# Strand pairing and side-chain chemistry in a minibinder for a Runella DUF4136 protein

An isoleucine sat at the centre of this site, on a target strand covered by both the binder's first strand and its first helix. The target was a DUF4136 domain-containing protein from Runella, and the binder was a 75-residue miniprotein. All structures and outcomes here were computed, and none was tested experimentally.

Target sequence: MKVKYLNIIIGLAAAALSWSCNPDALQDLTPEDSQVFITNYEKNTNFGNYATFSMADSVYVVQNGRSGVSTLGLDYNVLRRVATNMTNRGYTRVGKEAKPDFGVNVLRISETQTGVVANINPWNNYWGFGGGFYYPPIYSYYQTTERYWSIEIIDLKNAGTSDRATVVWNAQIRGNGIFDDITVGSVIDAVFTQSAYLKKN

Starting binder: SSNINRIWIVTATADGLEKALEIILRGWGVKEDSPDFIKAMEDMRRLAAKARGKKVRAHIVIEPGKVKPEVEPLN

Backbone model:
């Protein structure tokens, strides 16, 4: 039993019940009612002690069992919005050769077919973390009807000599309407809005 | 592993809470057929049922071993 020391604490929540044998119980809701904004962070991280970040100019896309990079207009708008949120929090964007304190990666998962998704490593090509592990490991596994954005921030400042880096912040955005050019900025903003601690001192 | 030092924050309407917990549990490596997964999902469903018919957006803080529930009506 791997969770005997795990206390899952579910606070006071307004709720709807979704009965689903399939992972996307949100399909039948309006865009506003279907959207889920999930963030997580490493609790000992002092986000105020970081100053710079780097980010690739493309989105890592997993679609129909394949992966690659994209600069489509939607993806470009998301990259701009993520960068804007980071700079508004006091962080300065630099190139990866400038030894940034954070690495930022944006993923679009758009699997519409059933099947096993092959292992992917979005941190390899641009960042060079070929054996890198980051948490949570949600895109190398069996969920083949998933549609979401993932935004990941890794700690490059304290990485040391390891070829692994800690994911200090992660966001997932799910629900209907999240891939809409007109509204995507607001759903990107939402995960930053719930992350007030993510700012430079 | 390293999962015990992470704090999860969810913003969702009532309709999205069960899906959000499912995502979190899978991120912690909890198997869907395990008693812990089933119990946690049942607890979320009961909490969800109490809020049925209310127009709220929950902001839930979830962490192993600590209680810090925060529910904020966003709209």
């Amino acid at each position: 039993m791997k969770v005997k020391y795990l206390n899952i604490i579910i606070g006071l929540a307004a709720a709807a019940l979704s009965w689903s044998c399939n992972p996307d119980a949100l399909q039948d809701l309006t865009p506003e009612d279907s959207q889920v904004f999930i963030t997580n962070y490493e609790k000992n991280t002092n986000f105020g002690n970081y100053a710079t970040f780097s980010m690739a100019d493309s989105v890592y896309v997993v679609q129909n069992g394949r992966s690659g990079v994209s600069t489509l207009g939607l993806d470009y708008n998301v990259l701009r919005r993520v960068a804007t949120n980071m700079t508004n929090r006091g962080y300065t964007r630099v190139g990866k050769e400038a030894k940034p304190d954070f690495g930022v990666n944006v993923l679009r998962i758009s699997e519409t077919q059933t099947g096993v998704v092959a292992n992917i490593n979005p941190w390899n090509n641009y960042w060079g973390f070929g054996g890198g592990f980051y948490y949570p490991p949600i895109y190398s596994y069996y969920q083949t009807t998933e549609r979401y954005w993932s935004i990941e921030i890794i700690d490059l400042k304290n990485a040391g000599t390891s070829d692994r880096a800690t994911v200090v912040w992660n966001a997932q955005i799910r629900g209907n309407g999240i891939f809409d050019d007109i509204t995507v900025g607001s759903v990107i903003d939402a995960v930053f809005t719930q992350s007030a601690y993510l700012k430079k001192n | 592993s390293s999962n015990i030092n992470r704090i999860w924050i969810v913003t969702a309407t009532a309709d999205g809470l069960e899906k959000a917990l499912e995502i979190i549990l899978r991120g912690w490596g909890v198997k869907e057929d395990s008693p812990d997964f089933i119990k946690a999902m049942e607890d979320m469903r009961r909490l969800a049922a109490k809020a049925r018919g209310k127009k709220v957006r929950a902001h839930i803080v979830i962490e192993p071993g600590k209680v810090k529930p925060e529910v904020e009506p966003l709209n």

The binder's first strand and the preceding loop paired, backbone to backbone, with target Phe37, Thr39, Tyr41 and Lys43, flanking that isoleucine, Ile38. Each candidate was made from the best design so far, called the baseline.

## The paired strand and its surroundings

Candidate 1 combined W8V and I9D in the first strand. Trp8 had rested on target Ile38 and Asn40, while Ile9 had touched Gln194 and made backbone hydrogen bonds to it and Thr39. In silico, affinity was on par with the baseline. Val8 reached only Asn40, and Asp9 kept the pairing with Thr39, suggesting that the backbone mattered more than these side chains.

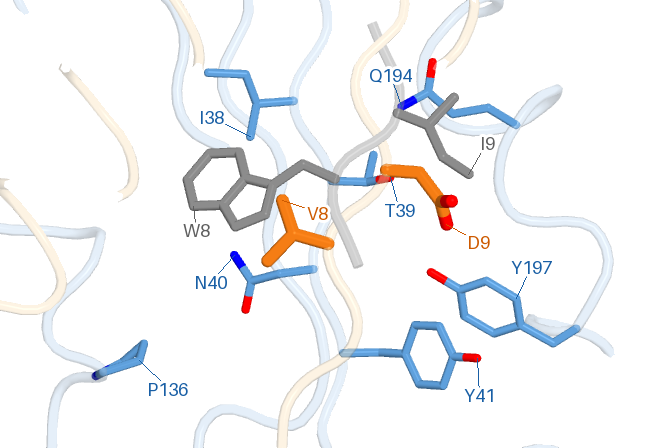
W8V and I9D near target Ile38, Asn40 and Gln194, with old side chains gray, new ones orange and target residues blue. Each close-up shows one of several predicted models, with close polar atoms joined by dashes; the text counts only contacts that most of the models share.

Candidate 2 carried G27D, where the first helix had grazed target Pro137, and A58L, at a second-strand position without lasting contact. The prediction was that it would match the baseline as a binder. Asp27 only brushed target Pro137 and Tyr141, and Leu58 found no partner, so probably neither added much interface.

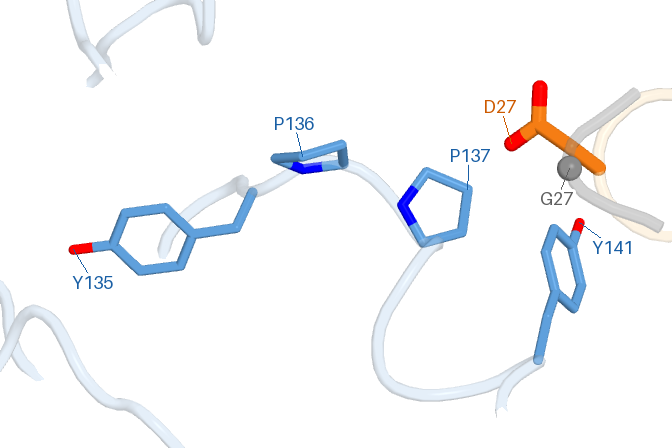
G27D beside target Pro136, Pro137 and Tyr141.

Candidate 3 changed two loop residues, N5Y and R52M. Asn5 had paired with the backbone of target Lys43, and Arg52 had no regular partner on the target. Modelled recognition was far poorer than in the baseline. No reliable binding pose emerged, leaving no contacts to explain the loss.

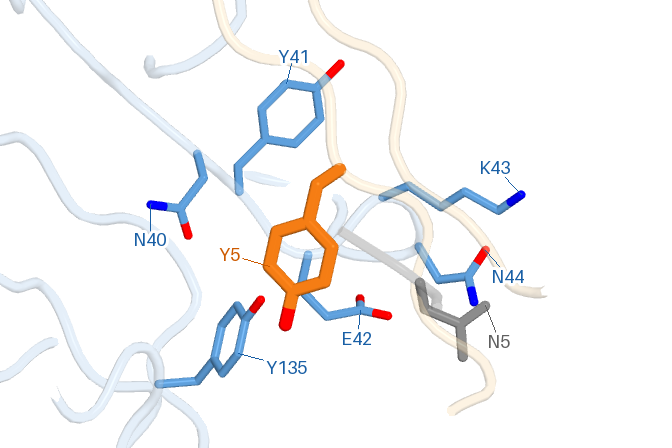
N5Y placed on the baseline pose, near target Glu42, Lys43 and Asn44.

Candidate 4 had E18Q in the first helix and N75K at the C-terminus, neither position having engaged the target. The pair was predicted to leave binding about unchanged. The pose moved, but both new residues stayed out of steady contact, which likely made the charge changes harmless.

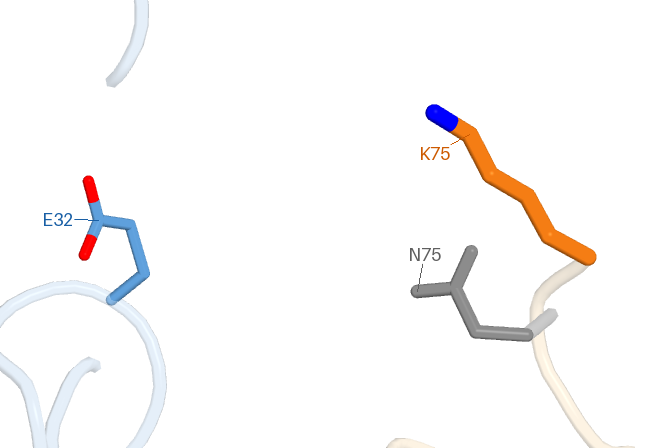
N75K shown with target Glu32.

Candidate 5 joined I9T, at the strand position facing target Thr39 and Gln194, to R52K in the noncontacting loop. Computed affinity turned out essentially unchanged. Thr9 kept the backbone pairing and still lay against Gln194. Threonine is beta-branched like isoleucine and suits strands, while lysine preserves arginine's charge, so both were plausibly mild swaps.

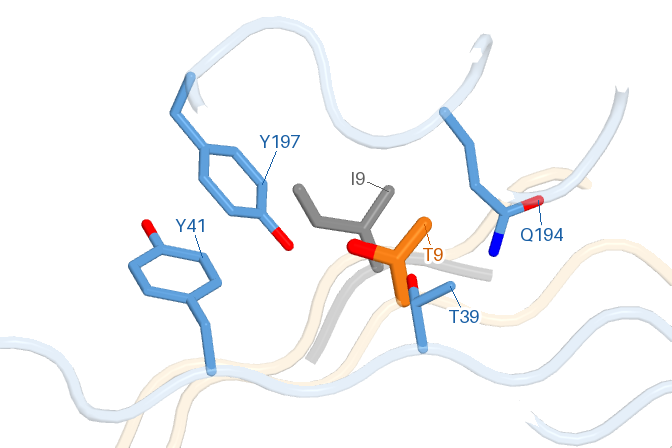
I9T among target Thr39, Tyr41 and Gln194.

Candidate 6 repeated N5Y, opposite target Lys43, now with L17I at a first-helix position clear of the target. The predicted verdict was neutral. Tyr5 retained the backbone bond and also leaned on Lys43. Since tyrosine was tolerated here, candidate 3's loss may have come from R52M or from that particular combination.

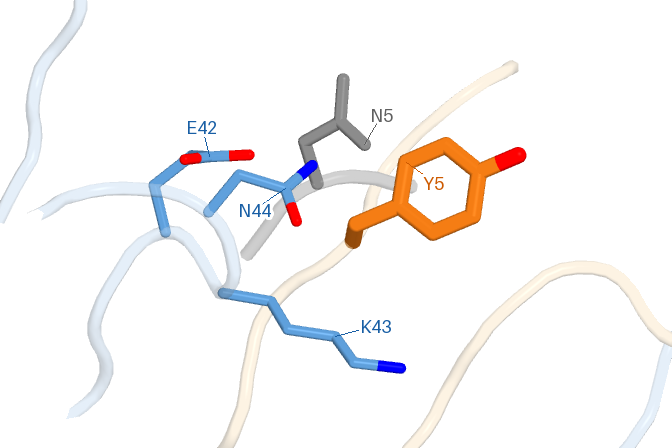
N5Y next to target Glu42, Lys43 and Asn44.

## The helix surfaces

Candidate 7 put D15K and K19S in the first helix. Asp15 had made no persistent contact, and Lys19 had only skimmed target Glu146. In silico, affinity stayed level with the baseline. Neither replacement held a contact, so these charges probably lay too far out to matter.

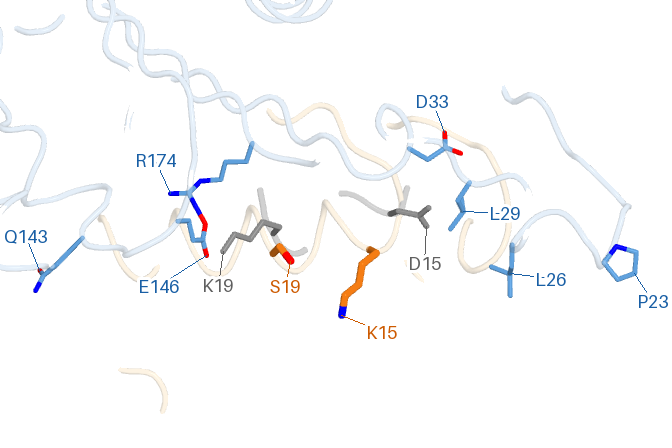
D15K and K19S with target Asp33, Glu146 and Arg174.

Candidate 8 enlarged two second-helix residues through A40F and A48M. Ala40 had touched Ile8 in the target's hydrophobic N-terminal stretch, whereas Ala48 had no settled partner. The candidate was expected to bind about as well as the baseline. Phe40 met target Ile10 instead and Met48 stayed free, apparently an even trade of hydrophobic contacts.

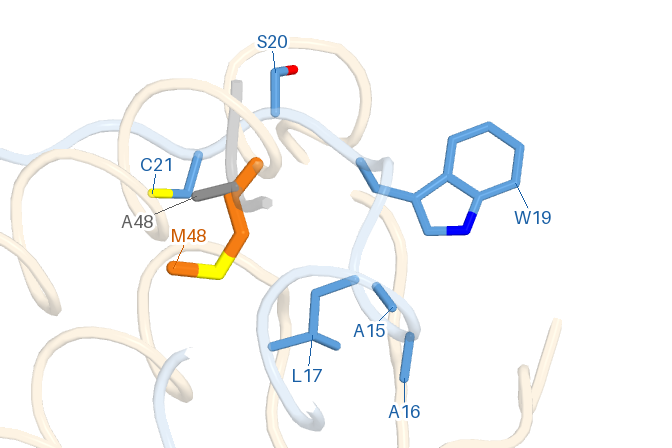
A48M near target Ala16, Leu17 and Trp19.

## Around target Val36, Phe37 and Ile38

Candidate 9 combined T11L in the strand with I23Q in the first helix. Thr11 had paired with and rested on target Phe37 while hydrogen bonding to Gln194, and Ile23 had covered Ile38 and Arg174. Predicted recognition was much poorer than in the baseline, and the binder could not be placed with confidence. Leucine lacks threonine's hydroxyl and glutamine makes a hydrophobic contact polar, so either could have been responsible.

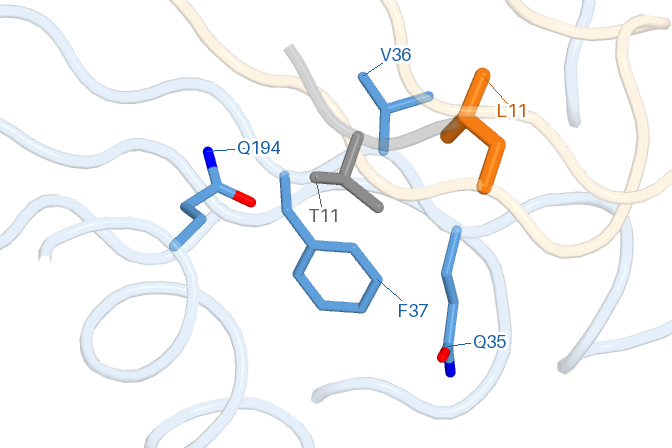
T11L placed on the baseline pose, beside target Phe37 and Gln194.

Candidate 10 paired A12T with L17W. Strand residue Ala12 had sat against target Val36, and Leu17 had been outside the interface. These mutations were predicted to make a far poorer binder. In a shifted pose, Thr12 kept Val36 and hydrogen bonded to the backbone of target Gln35, while Trp17 reached target Ala16. Those added contacts did not explain the loss.

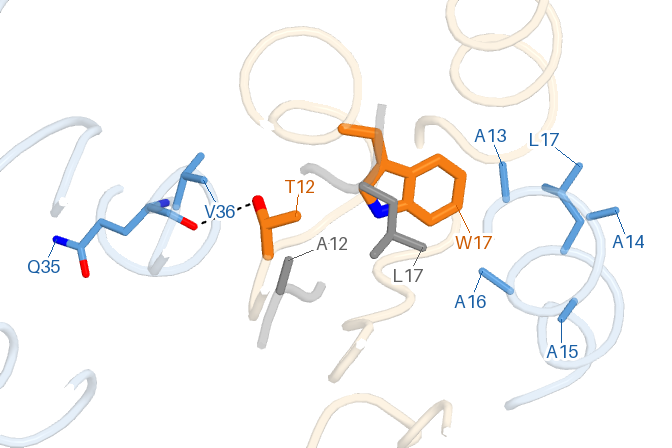
A12T and L17W with target Ala16, Gln35 and Val36.

Candidate 11 made three helix mutations, A20F, G27W and A48G. Ala20 had touched target Ile38, Gly27 had just reached Pro137, and Ala48 had been unengaged. Computed affinity turned out lower. Phe20 stayed on Ile38 and Trp27 met target Pro136, but binder Thr13 lost its hydrogen bond to target Asp33, and binder Ile23 left Arg174. The rings may have displaced the binder, or glycine may have loosened the second helix.

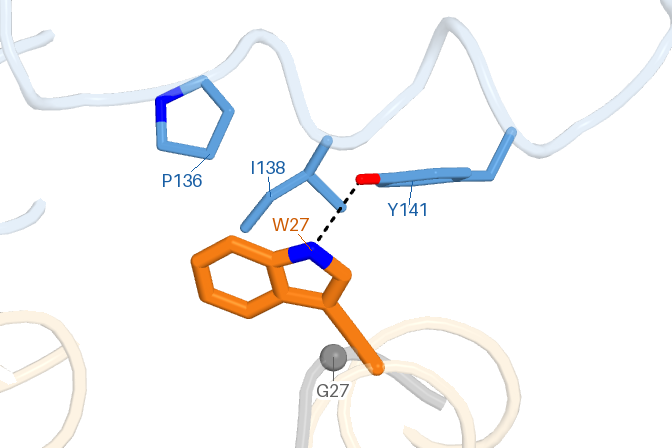
G27W near target Pro136, Ile138 and Tyr141, with the old binder overlaid on the new pose.

Candidate 12 introduced V10M and A12W, where the strand had lain against target Ile38 and Val36, respectively. The predicted verdict was a large loss. No dependable pose remained. Both side chains point to the same face of the strand, so their combined bulk may have been too much for it.

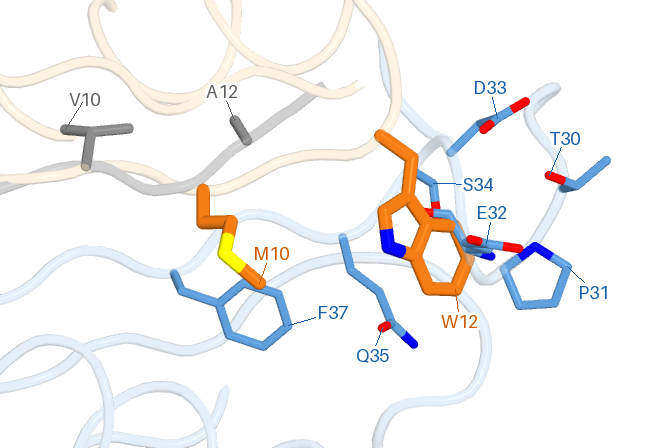
V10M and A12W placed on the baseline pose, near target Asp33, Gln35 and Phe37.

## The second strand and the first helix

Candidate 13 carried L17F in the helix and A58V in the strand, both at positions without stable target contacts. In silico, affinity was comparable to the baseline's. Neither new residue engaged the target. The shifted pose brought binder Lys55 against target Gln27 and Leu29, apparently to little effect, and the starting design remained the baseline.

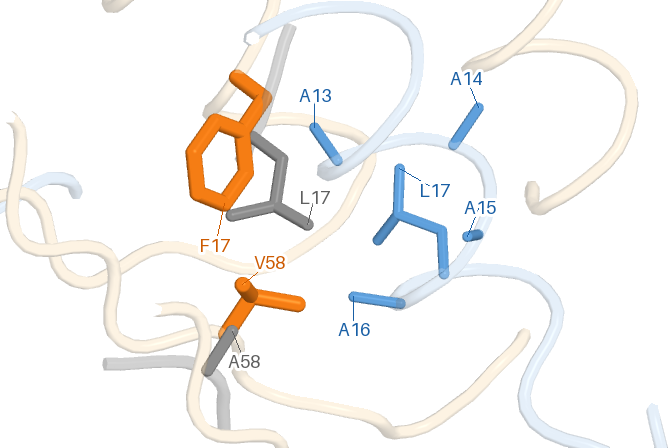
L17F and A58V with the target stretch from Ala13 to Leu17.

Candidate 14 combined A20E, at the helix position over target Ile38, with K55R, at a second-strand position that had no steady partner. It was predicted to outperform the baseline by a wide margin, and it became the new baseline.

Glu20 formed a salt bridge with target Arg174 and lay against Val36. Arg55 rested on target Asp33 and hydrogen bonded to the backbones of Asp33 and Gln35, a role that suits arginine's broad guanidinium group. The pose shifted too, bringing binder Trp28 onto target Tyr141 and pairing binder His59 and Val61 with the target's N-terminal stretch. The new polar anchors probably helped, though their separate shares were unknown.

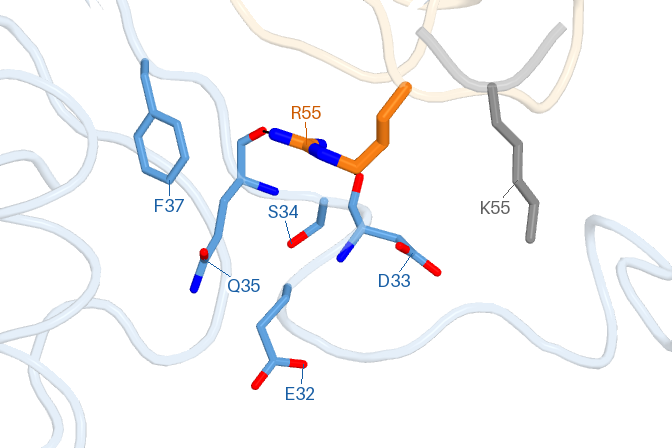
K55R near target Glu32, Asp33 and Gln35, with the old binder overlaid on the new pose.

Candidate 15 added R26K in the first helix and V30W in the following loop. Arg26 had held no target contact, and Val30 had only brushed target Leu6. Modelled recognition improved over the baseline, so both mutations were carried forward. Neither new residue settled on the target, and the second helix lost contacts with target Ile8, Ile10 and Leu12. The contacts offered no clear reason for the gain.

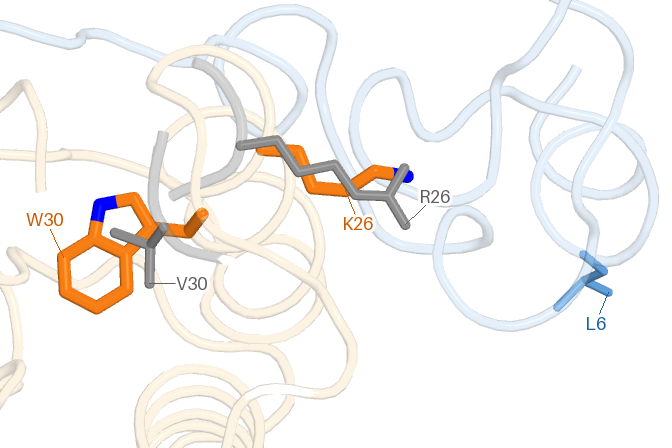
R26K and V30W shown with target Leu6.

## The first strand's side chains

Candidate 16 brought together W8V, I9D and A12M. Trp8 had covered target Ile38 and Asn40, Ile9 had engaged Thr39 and Gln194, and Ala12 had touched Val36. Against the baseline, the trio was predicted to give a better binder, and it was kept.

Val8 retained Asn40, Asp9 preserved the backbone bonds, and Met12 lay on Val36. Elsewhere, binder Arg6 gained a salt bridge to target Glu42, and binder Trp28 reached Asn40. Flexible methionine may have fitted Val36 more fully than alanine. W8V and I9D had been neutral in candidate 1, but on a different baseline, so A12M could not be given sole credit.

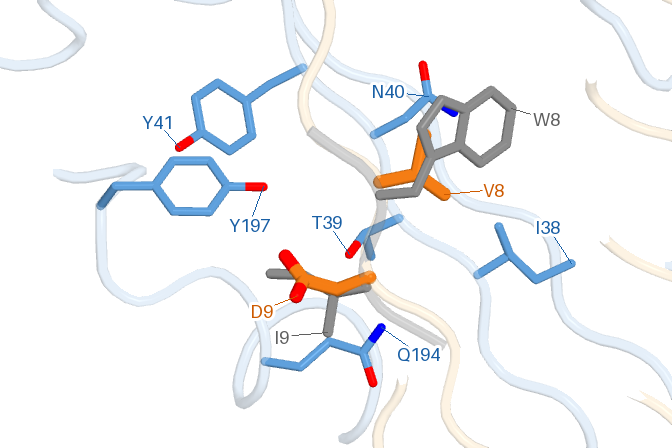
W8V and I9D beside target Thr39, Asn40 and Gln194.

## What this target wants from a binder

Candidate 16 was the best overall, with a confidently modelled interface and predicted binding far better than the start's. It carried W8V, I9D, A12M, A20E, R26K, V30W and K55R.

Final binder: SSNINRIVDVTMTADGLEKELEIILKGWGWKEDSPDFIKAMEDMRRLAAKARGKRVRAHIVIEPGKVKPEVEPLN

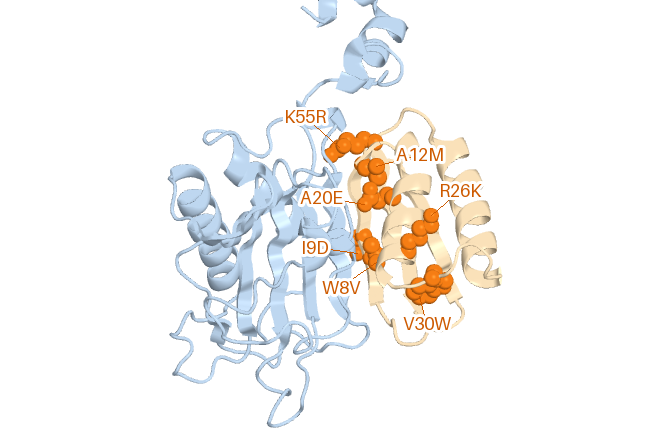
The final complex, with the target pale blue, the binder pale orange and side chains that differ from the start as orange spheres.

The predictions favored a binder whose positions 5, 7, 9 and 11 paired with the backbone of target Lys43, Tyr41, Thr39 and Phe37. Some side chains along this stretch could vary: position 5 accepted asparagine or tyrosine, position 8 tryptophan or valine, and position 9 isoleucine, threonine or aspartate. The best design placed nonaromatic hydrophobes, Val10 and Met12, on target Ile38 and Val36, kept Thr11 bonded to Gln194, and set helix residues Ile23, Ile24 and Trp28 against target Tyr139.

Around that core, the predictions favored charged side chains with specific partners: binder Glu20 for target Arg174, Arg55 for the backbone around Asp33, Arg6 for Glu42 and Glu63 for Lys43. Charge changes away from the interface generally did little.

The combinations to avoid were V10M with A12W, T11L with I23Q, A12T with L17W, N5Y with R52M and, less severely, A20F with G27W and A48G. Because mutations always came in groups, these predicted preferences applied more securely to the combinations than to any single residue.